Fitting a helical minibinder to a flagellar protein

A long hydrophobic surface bordered by acidic side chains poses two chemical problems: a binder must cover the nonpolar part with groups of the right shape, and it must offer polar partners along the rim. Here that surface belonged to a flagellar hook-associated protein 2 C-terminal domain-containing protein from Selenomonadaceae.

The target sequence, possibly a single domain: MAMTINSMINNNYSFSQFTQNYGISSNSKNVNRNTAISTMWNNYASNQNSNYGFNATDIYGIKESARELLSSYESTRKDFNEDFSSKMDDLSKSLKNLKATDFNVGKDALTKKEVTTTDKDGKTTTSTQTEMSDGLKTALKNVKDFVSSYNDSVSFIKDNASISKRMGRVNEMFADTTYRASNYNSIGIGVGKDGSLSVDEDKLANAITNSPDKVSRILGKDGLAGKTESHISAANAQKDKLFPSVESLFGKELKTAQVYTGSAMLRMNGYANMGNFLNMYW

The starting binder, 63 residues forming two helices: MREKIRAYAKLLRNLKKLQKRAKGENPELYYFLKDIYKFLSKILHFIIQMRRRRRRRRRRRRR

Folding the sequences together gives this model.
């Protein structure tokens, strides 16, 4: 694309330049256009009907509004790219901590003890308290933080899965947790239909203390963490193509319109300025 | 942005009026304007949907 949105806004933008920049082919030249276009659009702006079906003033007003609409499209693209990058960066941070987690916390990391409380009247009550070592607390935190960031990414990707084929594929990629749901469930990690994750903290704590090698295999570099790292890499590699181009969304409609441009202008006797405009400028 | 969306809706109404006038005078121009209307309408609806998605997501994060 040789022309930027800013160039389109600042340089008496024509529809032919608009269609060419978005993959729609049209030949046009900018000759004597400003006076005719301004006259045509001024009549439309007053909502006065001309003595013919349309005029150059109507077309100029449409061009200005289309210019602003394309600027809004570009702003929307920038917002999406910022949000996508933010989600991938957040997930990468929690992933780094998950990869560095040591699940070998020892069987004594999780203990249950009875606590007896005696009130002033001598009446006793007994309750069971769970105590966790600092190592176990850190491991649980790192997994829960990762799950939270993973779910934020899944939610963002799912919300936007329909905007392009590439986003659809990214959505399916991040839902691959469903293929291994029984493995994740065995250590206390639930898997939703969309691939999102949930943590059963008691089950996970027991899995870490009793079967740390299993937890490391399932969540580590050969499991969830490694697969997530691969997904982030694949999504970032195509980052600039996730948000659709106008051509990819609507190129068919504009190519069809191009077929009519030349033949439509030949018979408009009272619309010579309109014909030149539509063929050259719109 | 709400004012811009109203302006874009007015753009589409005005383009539709122009399309209808062309039908009585130039059938080829009619179909050209029809396709332009579809194009701009799809872009506008896409922008509205993207902004709606973004607004919903920001609300969920702030709660």
């Amino acid at each position: 694309m040789a022309m930027t949105i800013n160039s389109m806004i600042n340089n008496n933008y024509s529809f032919s330049q608009f269609t060419q920049n978005y993959g729609i082919s049209s030949n046009s030249k900018n000759v004597n256009r400003n006076t005719a276009i301004s006259t045509m659009w001024n009549n439309y702006a007053s909502n006065q009907n001309s003595n013919y079906g349309f005029n150059a003033t109507d077309i100029y007003g449409i061009k200005e509004s289309a210019r602003e609409l394309l600027s809004s499209y570009e702003s929307t693209r920038k917002d999406f790219n910022e949000d996508f990058s933010s989600k991938m960066d957040d997930l990468s941070k929690s992933l780094k901590n998950l990869k560095a987690t040591d699940f070998n916390v020892g069987k004594d990391a999780l203990t249950k003890k009875e606590v007896t409380t005696t009130d002033k009247d001598g009446k006793t009550t007994t309750s069971t308290q769970t105590e966790m070592s600092d190592g176990l607390k850190t491991a649980l935190k790192n997994v829960k933080d990762f799950v939270s960031s993973y779910n934020d990414s899944v939610s963002f990707i799912k919300d936007n899965a329909s905007i392009s084929k590439r986003m659809g594929r990214v959505n399916e990629m991040f839902a691959d947790t469903t293929y291994r749901a029984s493995n994740y469930n065995s250590i206390g990690i639930g898997v939703g239909k969309d691939g999102s994750l949930s943590v059963d903290e008691d089950k996970l704590a027991n899995a870490i203390t009793n079967s740390p090698d299993k937890v490391s295999r399932i969540l580590g570099k050969d499991g969830l963490a490694g697969k997530t790292e691969s997904h982030i890499s694949a999504a970032n590699a195509q980052k600039d193509k996730l948000f659709p181009s106008v051509e990819s969304l609507f190129g068919k409609e504009l190519k069809t319109a191009q077929v009519y441009t030349g033949s439509a202008m030949l018979r408009m006797n009272g619309y010579a300025n309109m014909g030149n405009f539509l063929n050259m400028y719109w | 942005m709400r004012e811009k969306i109203r302006a874009y809706a007015k753009l589409l109404r005005n383009l539709k009026k122009l399309q209808k006038r062309a039908k009585g005078e130039n059938p080829e121009l009619y179909y050209f304007l029809k396709d332009i209307y579809k194009f701009l309408s799809k872009i506008l609806h896409f922008i509205i949907q993207m902004r709606r998605r973004r607004r919903r997501r920001r609300r969920r994060r702030r709660r």

All structures and binding outcomes here were computed, not measured.

The first variant, A22G/E28R/R53M, changed binder Ala22, which had no steady contact, Glu28, which grazed target Tyr260, and Arg53, which hydrogen-bonded to target Ser162 and the Asp159 backbone. It ranked far lower than the start. The binder shifted, with Arg28 against target Thr261 and Met53 against target Asp159. The lost hydrogen bonds may have mattered, as may placing a flexible glycine in a helix.

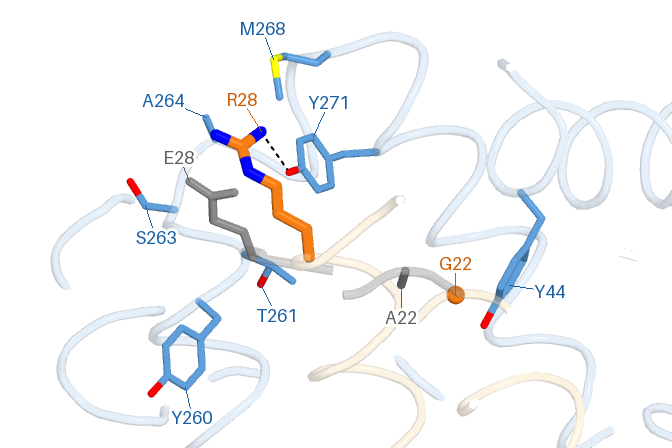
E28R and A22G near target Tyr44, Tyr260 and Thr261, with old side chains gray, new ones orange and target residues blue. Dashes in these pictures mark polar contacts in a single prediction; the text counts only contacts that most of the models share.

L40H/L44M/R53V replaced binder Arg53 again, along with two leucines resting on target Leu69. Predicted binding was far weaker, and the binder could not be placed reliably. A polar histidine may have suited that hydrophobic patch poorly.

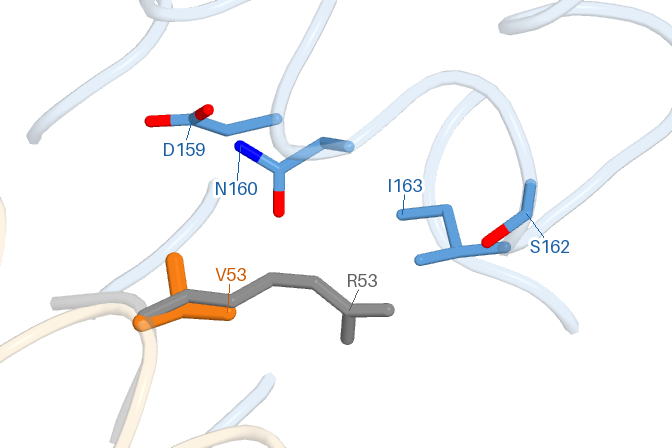
R53V, laid onto the earlier pose, near target Asp159 and Ser162.

In Y8Q/Y31S/R53H, the same arginine changed with two binder tyrosines: Tyr8 lay against target Glu68, Leu69 and Ser72, hydrogen-bonding to Ser72 and the Glu68 backbone, while Tyr31 touched target Tyr260. The variant ranked lower. Gln8 kept some packing without those bonds, and Ser31 and His53 hardly reached the target, so any of the three could have contributed.

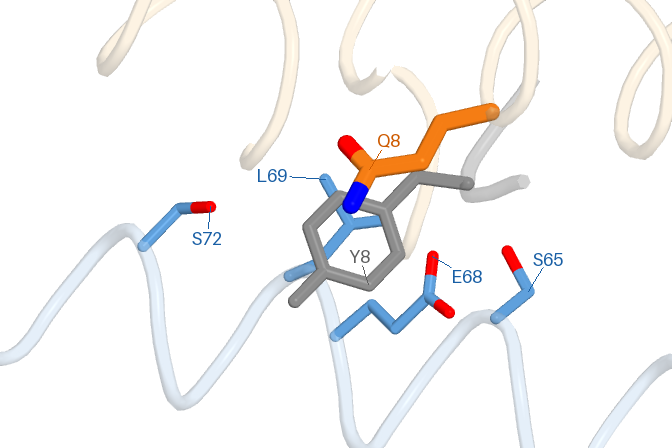
Y8Q beside target Glu68, Leu69 and Ser72.

Y8F/Q19E removed the hydroxyl of binder Tyr8 and changed Gln19, which had no steady partner. The ranking was about the same. Phe8 covered the same target residues, suggesting that the ring mattered more than its hydrogen bonds. Like all ties, this variant was not carried forward.

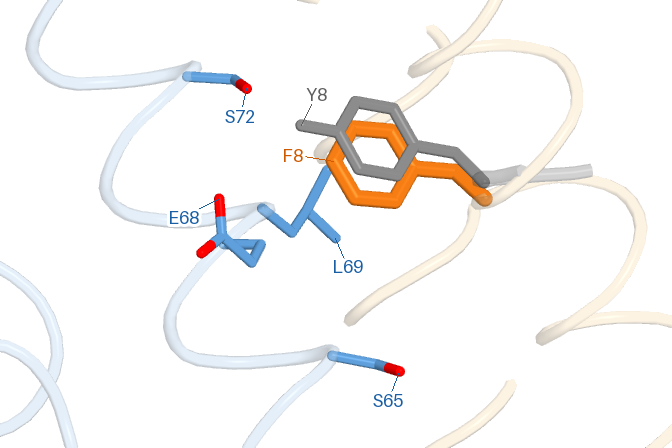
Y8F beside target Glu68, Leu69 and Ser72.

L15W/L29S/I36V altered binder Leu15, which touched target Ile62, Leu29, which had no steady contact, and Ile36, which brushed target Ala257 and Trp282. By the model, it was less likely to bind. In a shifted pose, Trp15 still met target Ile62, Ser29 reached target Phe54, and Val36 lost contact. The bulky tryptophan may have displaced the helix.

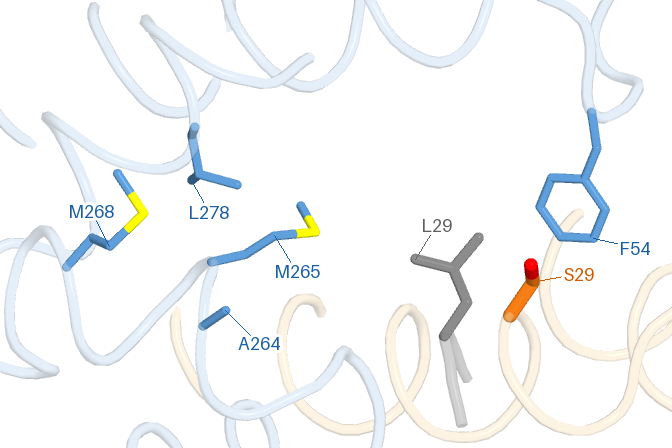
L29S near target Phe54, Met265 and Met268.

I43V/H45R shortened binder Ile43, seated among target Leu69, Tyr73 and Phe250, and replaced the noncontacting His45. It ranked higher and became the best design so far. Val43 kept those partners and, along with binder Phe39, gained target Leu70, while Arg45 made no steady contact. The smaller side chain may have let the helix settle closer, although neither substitution was tested alone.

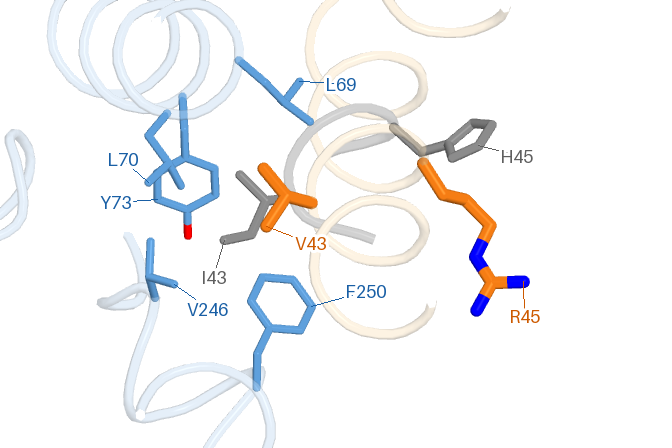
I43V and H45R with target Leu69, Leu70, Tyr73 and Phe250.

On that new background, L18R/F46L changed binder Leu18, which touched target Phe54, Asp58 and Ile62, and binder Phe46, which touched target Tyr73, Ile163, Phe243, Pro244 and Leu249. The pair was predicted to destabilize the complex. The pose moved and Arg18 formed a salt bridge with target Asp58, but Leu46 retained only Tyr73 and Ile163 of the target. The new charge pair probably did not repay the lost packing.

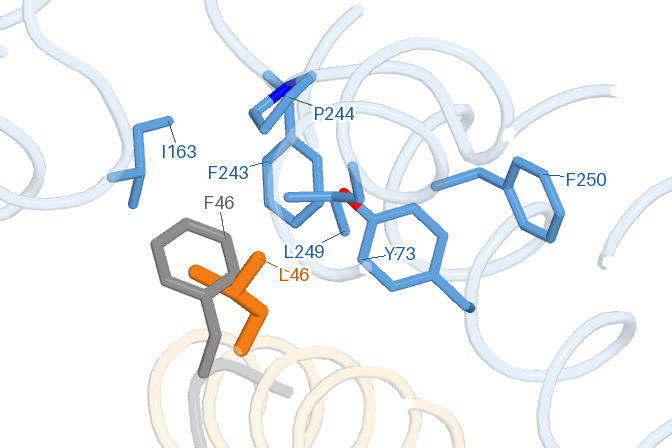
F46L among target Tyr73, Ile163, Phe243 and Leu249.

D35L/F46I/Q49I changed the same phenylalanine, together with binder Asp35, which lay against target Thr256, and Gln49, which had no steady partner. Predicted binding was stronger, making this the best design so far. The binder shifted, and Leu35 nestled against target Phe250, Glu253, Leu254 and Met265. Ile46 held target Tyr73, Phe243 and Leu249, while Ile49 stayed free. Replacing a carboxylate with leucine beside nonpolar residues and a glutamate plausibly helped, but the credit belongs to the three substitutions together.

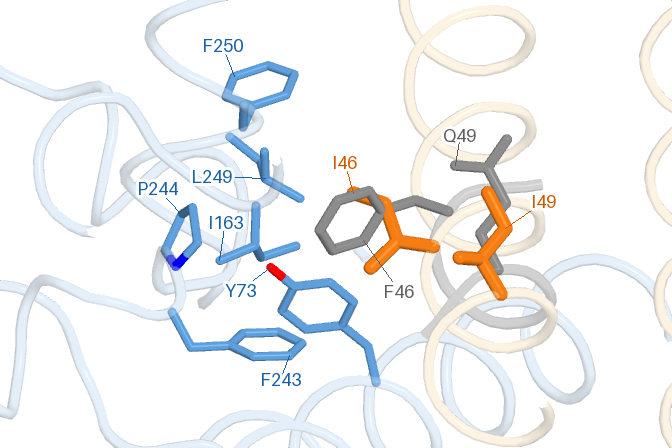
F46I and Q49I near target Tyr73, Phe243 and Leu249.

Built on this design, A7K/R21Q changed the binder's noncontacting Ala7 and its Arg21, which lay on target Tyr52 and hydrogen-bonded to that residue's backbone. The ranking hardly moved. Gln21 preserved both interactions, and Lys7 formed a salt bridge with target Glu68, perhaps too exposed to water to add much.

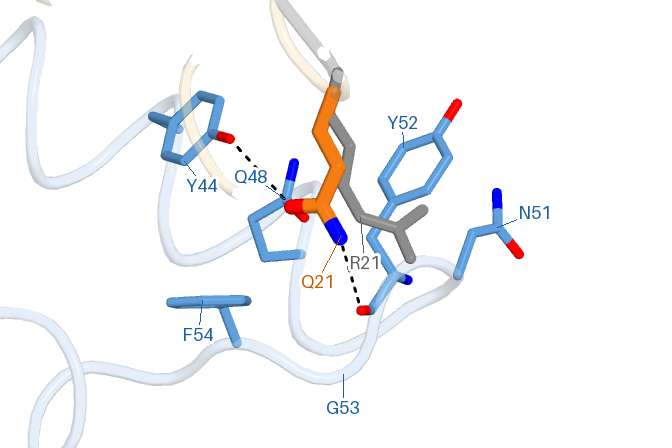
R21Q near target Tyr44, Tyr52 and Phe54.

A7K/M50V paired that lysine with a change at binder Met50, which touched target Thr76 and Phe243. Predicted binding was similar. Val50 kept both partners and added target Phe80, so a shorter nonpolar group apparently sufficed. The Lys7 salt bridge returned, while one between binder Arg60 and target Asp159 disappeared.

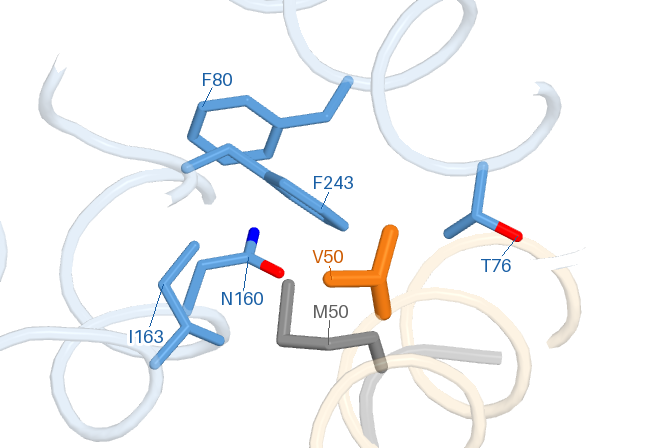
M50V beside target Thr76, Phe80 and Phe243.

K17A/R21Q/R53S removed three binder charges: Lys17 against target Phe54, Arg21 against target Tyr52, and Arg53, bonded to the backbone of target Asp159. It ranked level with the best design so far. Ala17 and Gln21 maintained the packing, and Ser53 hydrogen-bonded to target Asn160. A small polar residue could apparently stand in for Arg53.

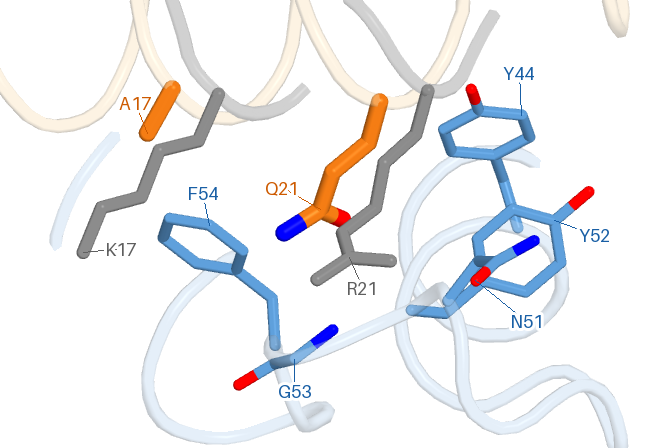
R21Q and K17A near target Tyr44, Tyr52 and Phe54.

M50V/R53S combined substitutions at binder Met50, beside target Thr76 and Phe243, and Arg53, beside target Asp159. The complex was predicted to be about as stable. Val50 again reached target Phe80, and Ser53 bonded to target Asp159 and Asn160, consistent with each position keeping the kind of interaction it needed.

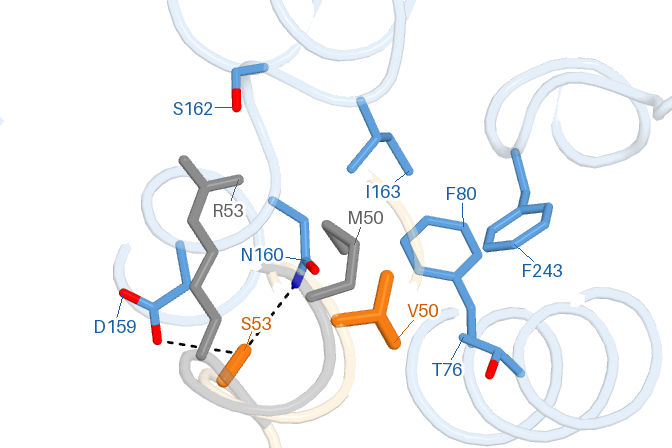
M50V and R53S with target Phe80, Asp159 and Asn160.

L18F/Y31T/R53F replaced binder Leu18, on target Tyr52 and Phe54, Tyr31, on target Thr261 and Met265, and the hydrogen-bonding Arg53. This variant ranked lower. Phe18 reached a broad patch that included target Trp41, Tyr44 and Ile62, Thr31 exchanged target Met265 for Leu266, and Phe53 touched target Asp159 without a hydrogen bond. A nonpolar ring at the acidic rim, or the loss of the tyrosine, may have outweighed the added packing.

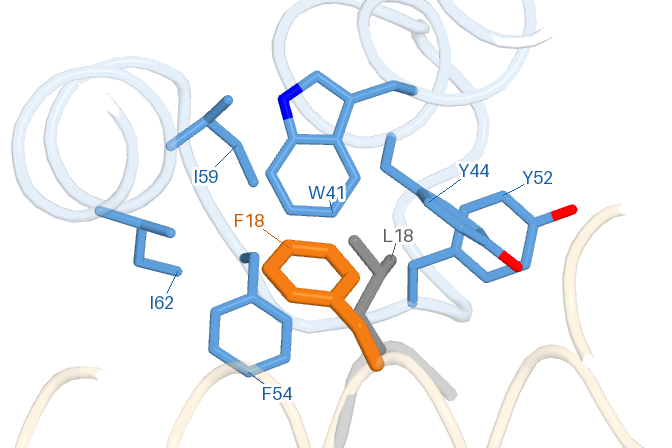
L18F among target Trp41, Tyr44, Phe54 and Ile62.

R6K/R21Q changed binder Arg6, which had no steady contact, and Arg21, the partner of target Tyr52. Predicted binding was essentially unchanged. Lys6 remained free and Gln21 kept the backbone hydrogen bond, which evidently required no positive charge.

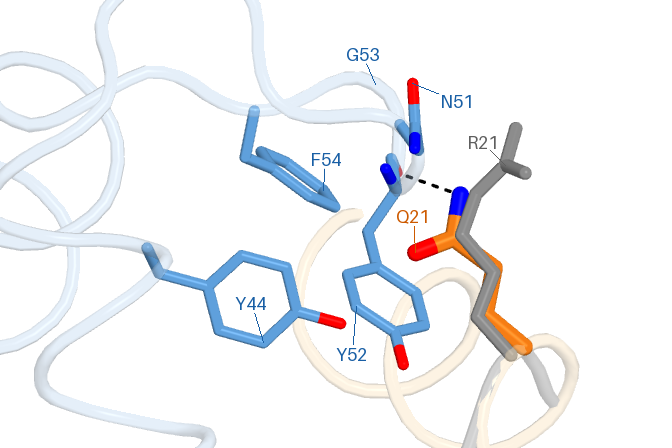
R21Q beside target Tyr52 and Gly53.

R21A/F32V trimmed that same Arg21 and binder Phe32, which lay against target Met268, Phe277 and Trp282. By the model, it was about as likely to bind. Ala21 touched target Tyr44 and Tyr52 without the hydrogen bond, and Val32 met target Met268, Phe277 and Tyr281. Both sites seemed to accept smaller nonpolar groups.

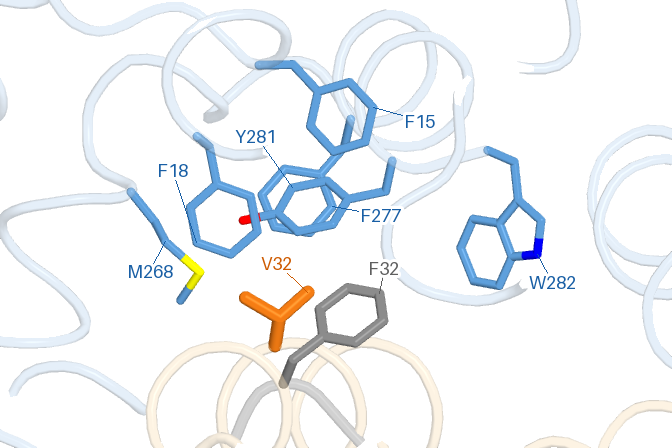
F32V near target Met268, Phe277, Tyr281 and Trp282.

K17T/V43D/I47V altered binder Lys17, on target Phe54, Val43, among target Leu69, Leu70 and Tyr73, and Ile47, on target Ser72 and Tyr73. It ranked far lower, and no reliable arrangement of the complex emerged. The likeliest cause was Asp43, since burying a carboxylate among nonpolar groups strips it of water, though the other substitutions may have contributed.

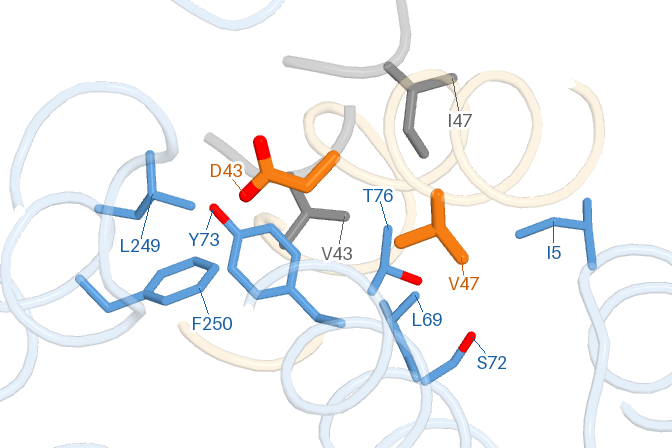
V43D and I47V with target Leu69, Ser72 and Tyr73.

L15V/M50V/R63S changed binder Leu15, on target Ile62, Met50, on target Thr76 and Phe243, and the free terminal Arg63. The ranking stayed about the same. Val15 only grazed target Ile62, while Val50 again added target Phe80, suggesting that close packing at binder position 15 was dispensable here.

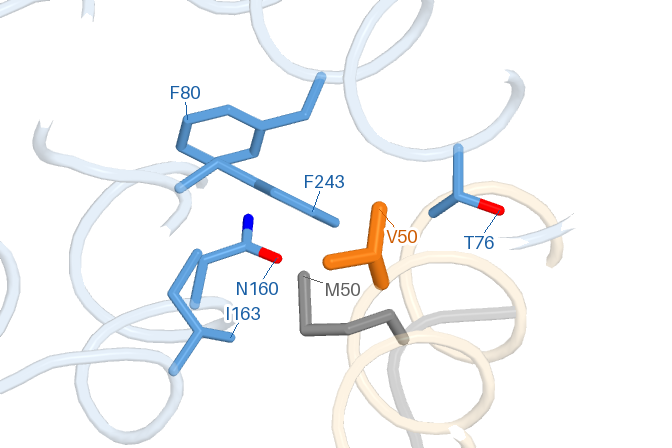
M50V near target Thr76, Phe80 and Phe243.

The best design overall carried D35L/I43V/H45R/F46I/Q49I. It ranked far higher than the start, and its interface was predicted with confidence.

Its sequence: MREKIRAYAKLLRNLKKLQKRAKGENPELYYFLKLIYKFLSKVLRIIIIMRRRRRRRRRRRRR

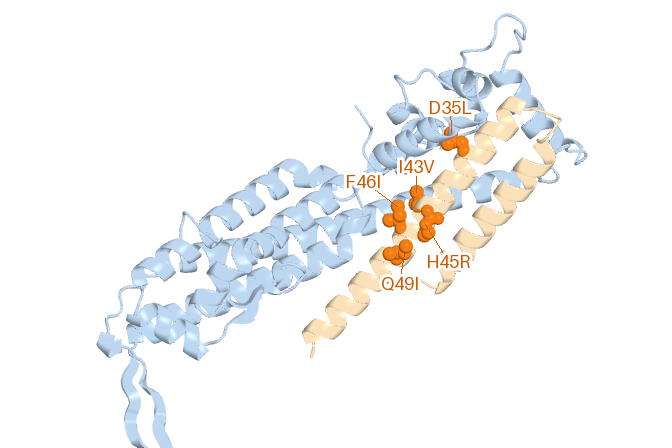
The final complex, with the target pale blue, the binder pale orange and side chains that differ from the start as orange spheres.

The predictions favored a continuous nonpolar face on the binder's second helix. Leu35, Phe39, Leu40, Val43, Leu44, Ile46, Ile47 and Met50 covered the target surface around Leu69, Leu70, Tyr73, Phe243, Leu249 and Phe250. Fit seemed to matter more than size: the best design had compact, branched residues at binder positions 43 and 46, and valine was tolerated at 32 and 50. On the first helix, the predictions supported an aromatic ring at 8 and leucine at 18, with latitude at 21.

At the acidic rim, the favored binder had a hydrogen-bonding arginine or serine at 53, while Arg54, Arg60 and Arg61, never varied, paired with target aspartates. New salt bridges brought no evident predicted gain. The choices to avoid, each inferred from variants with several substitutions, were polar or charged residues at binder positions 40 and 43, tryptophan at 15, and side chains at 53 that gave up the hydrogen bond.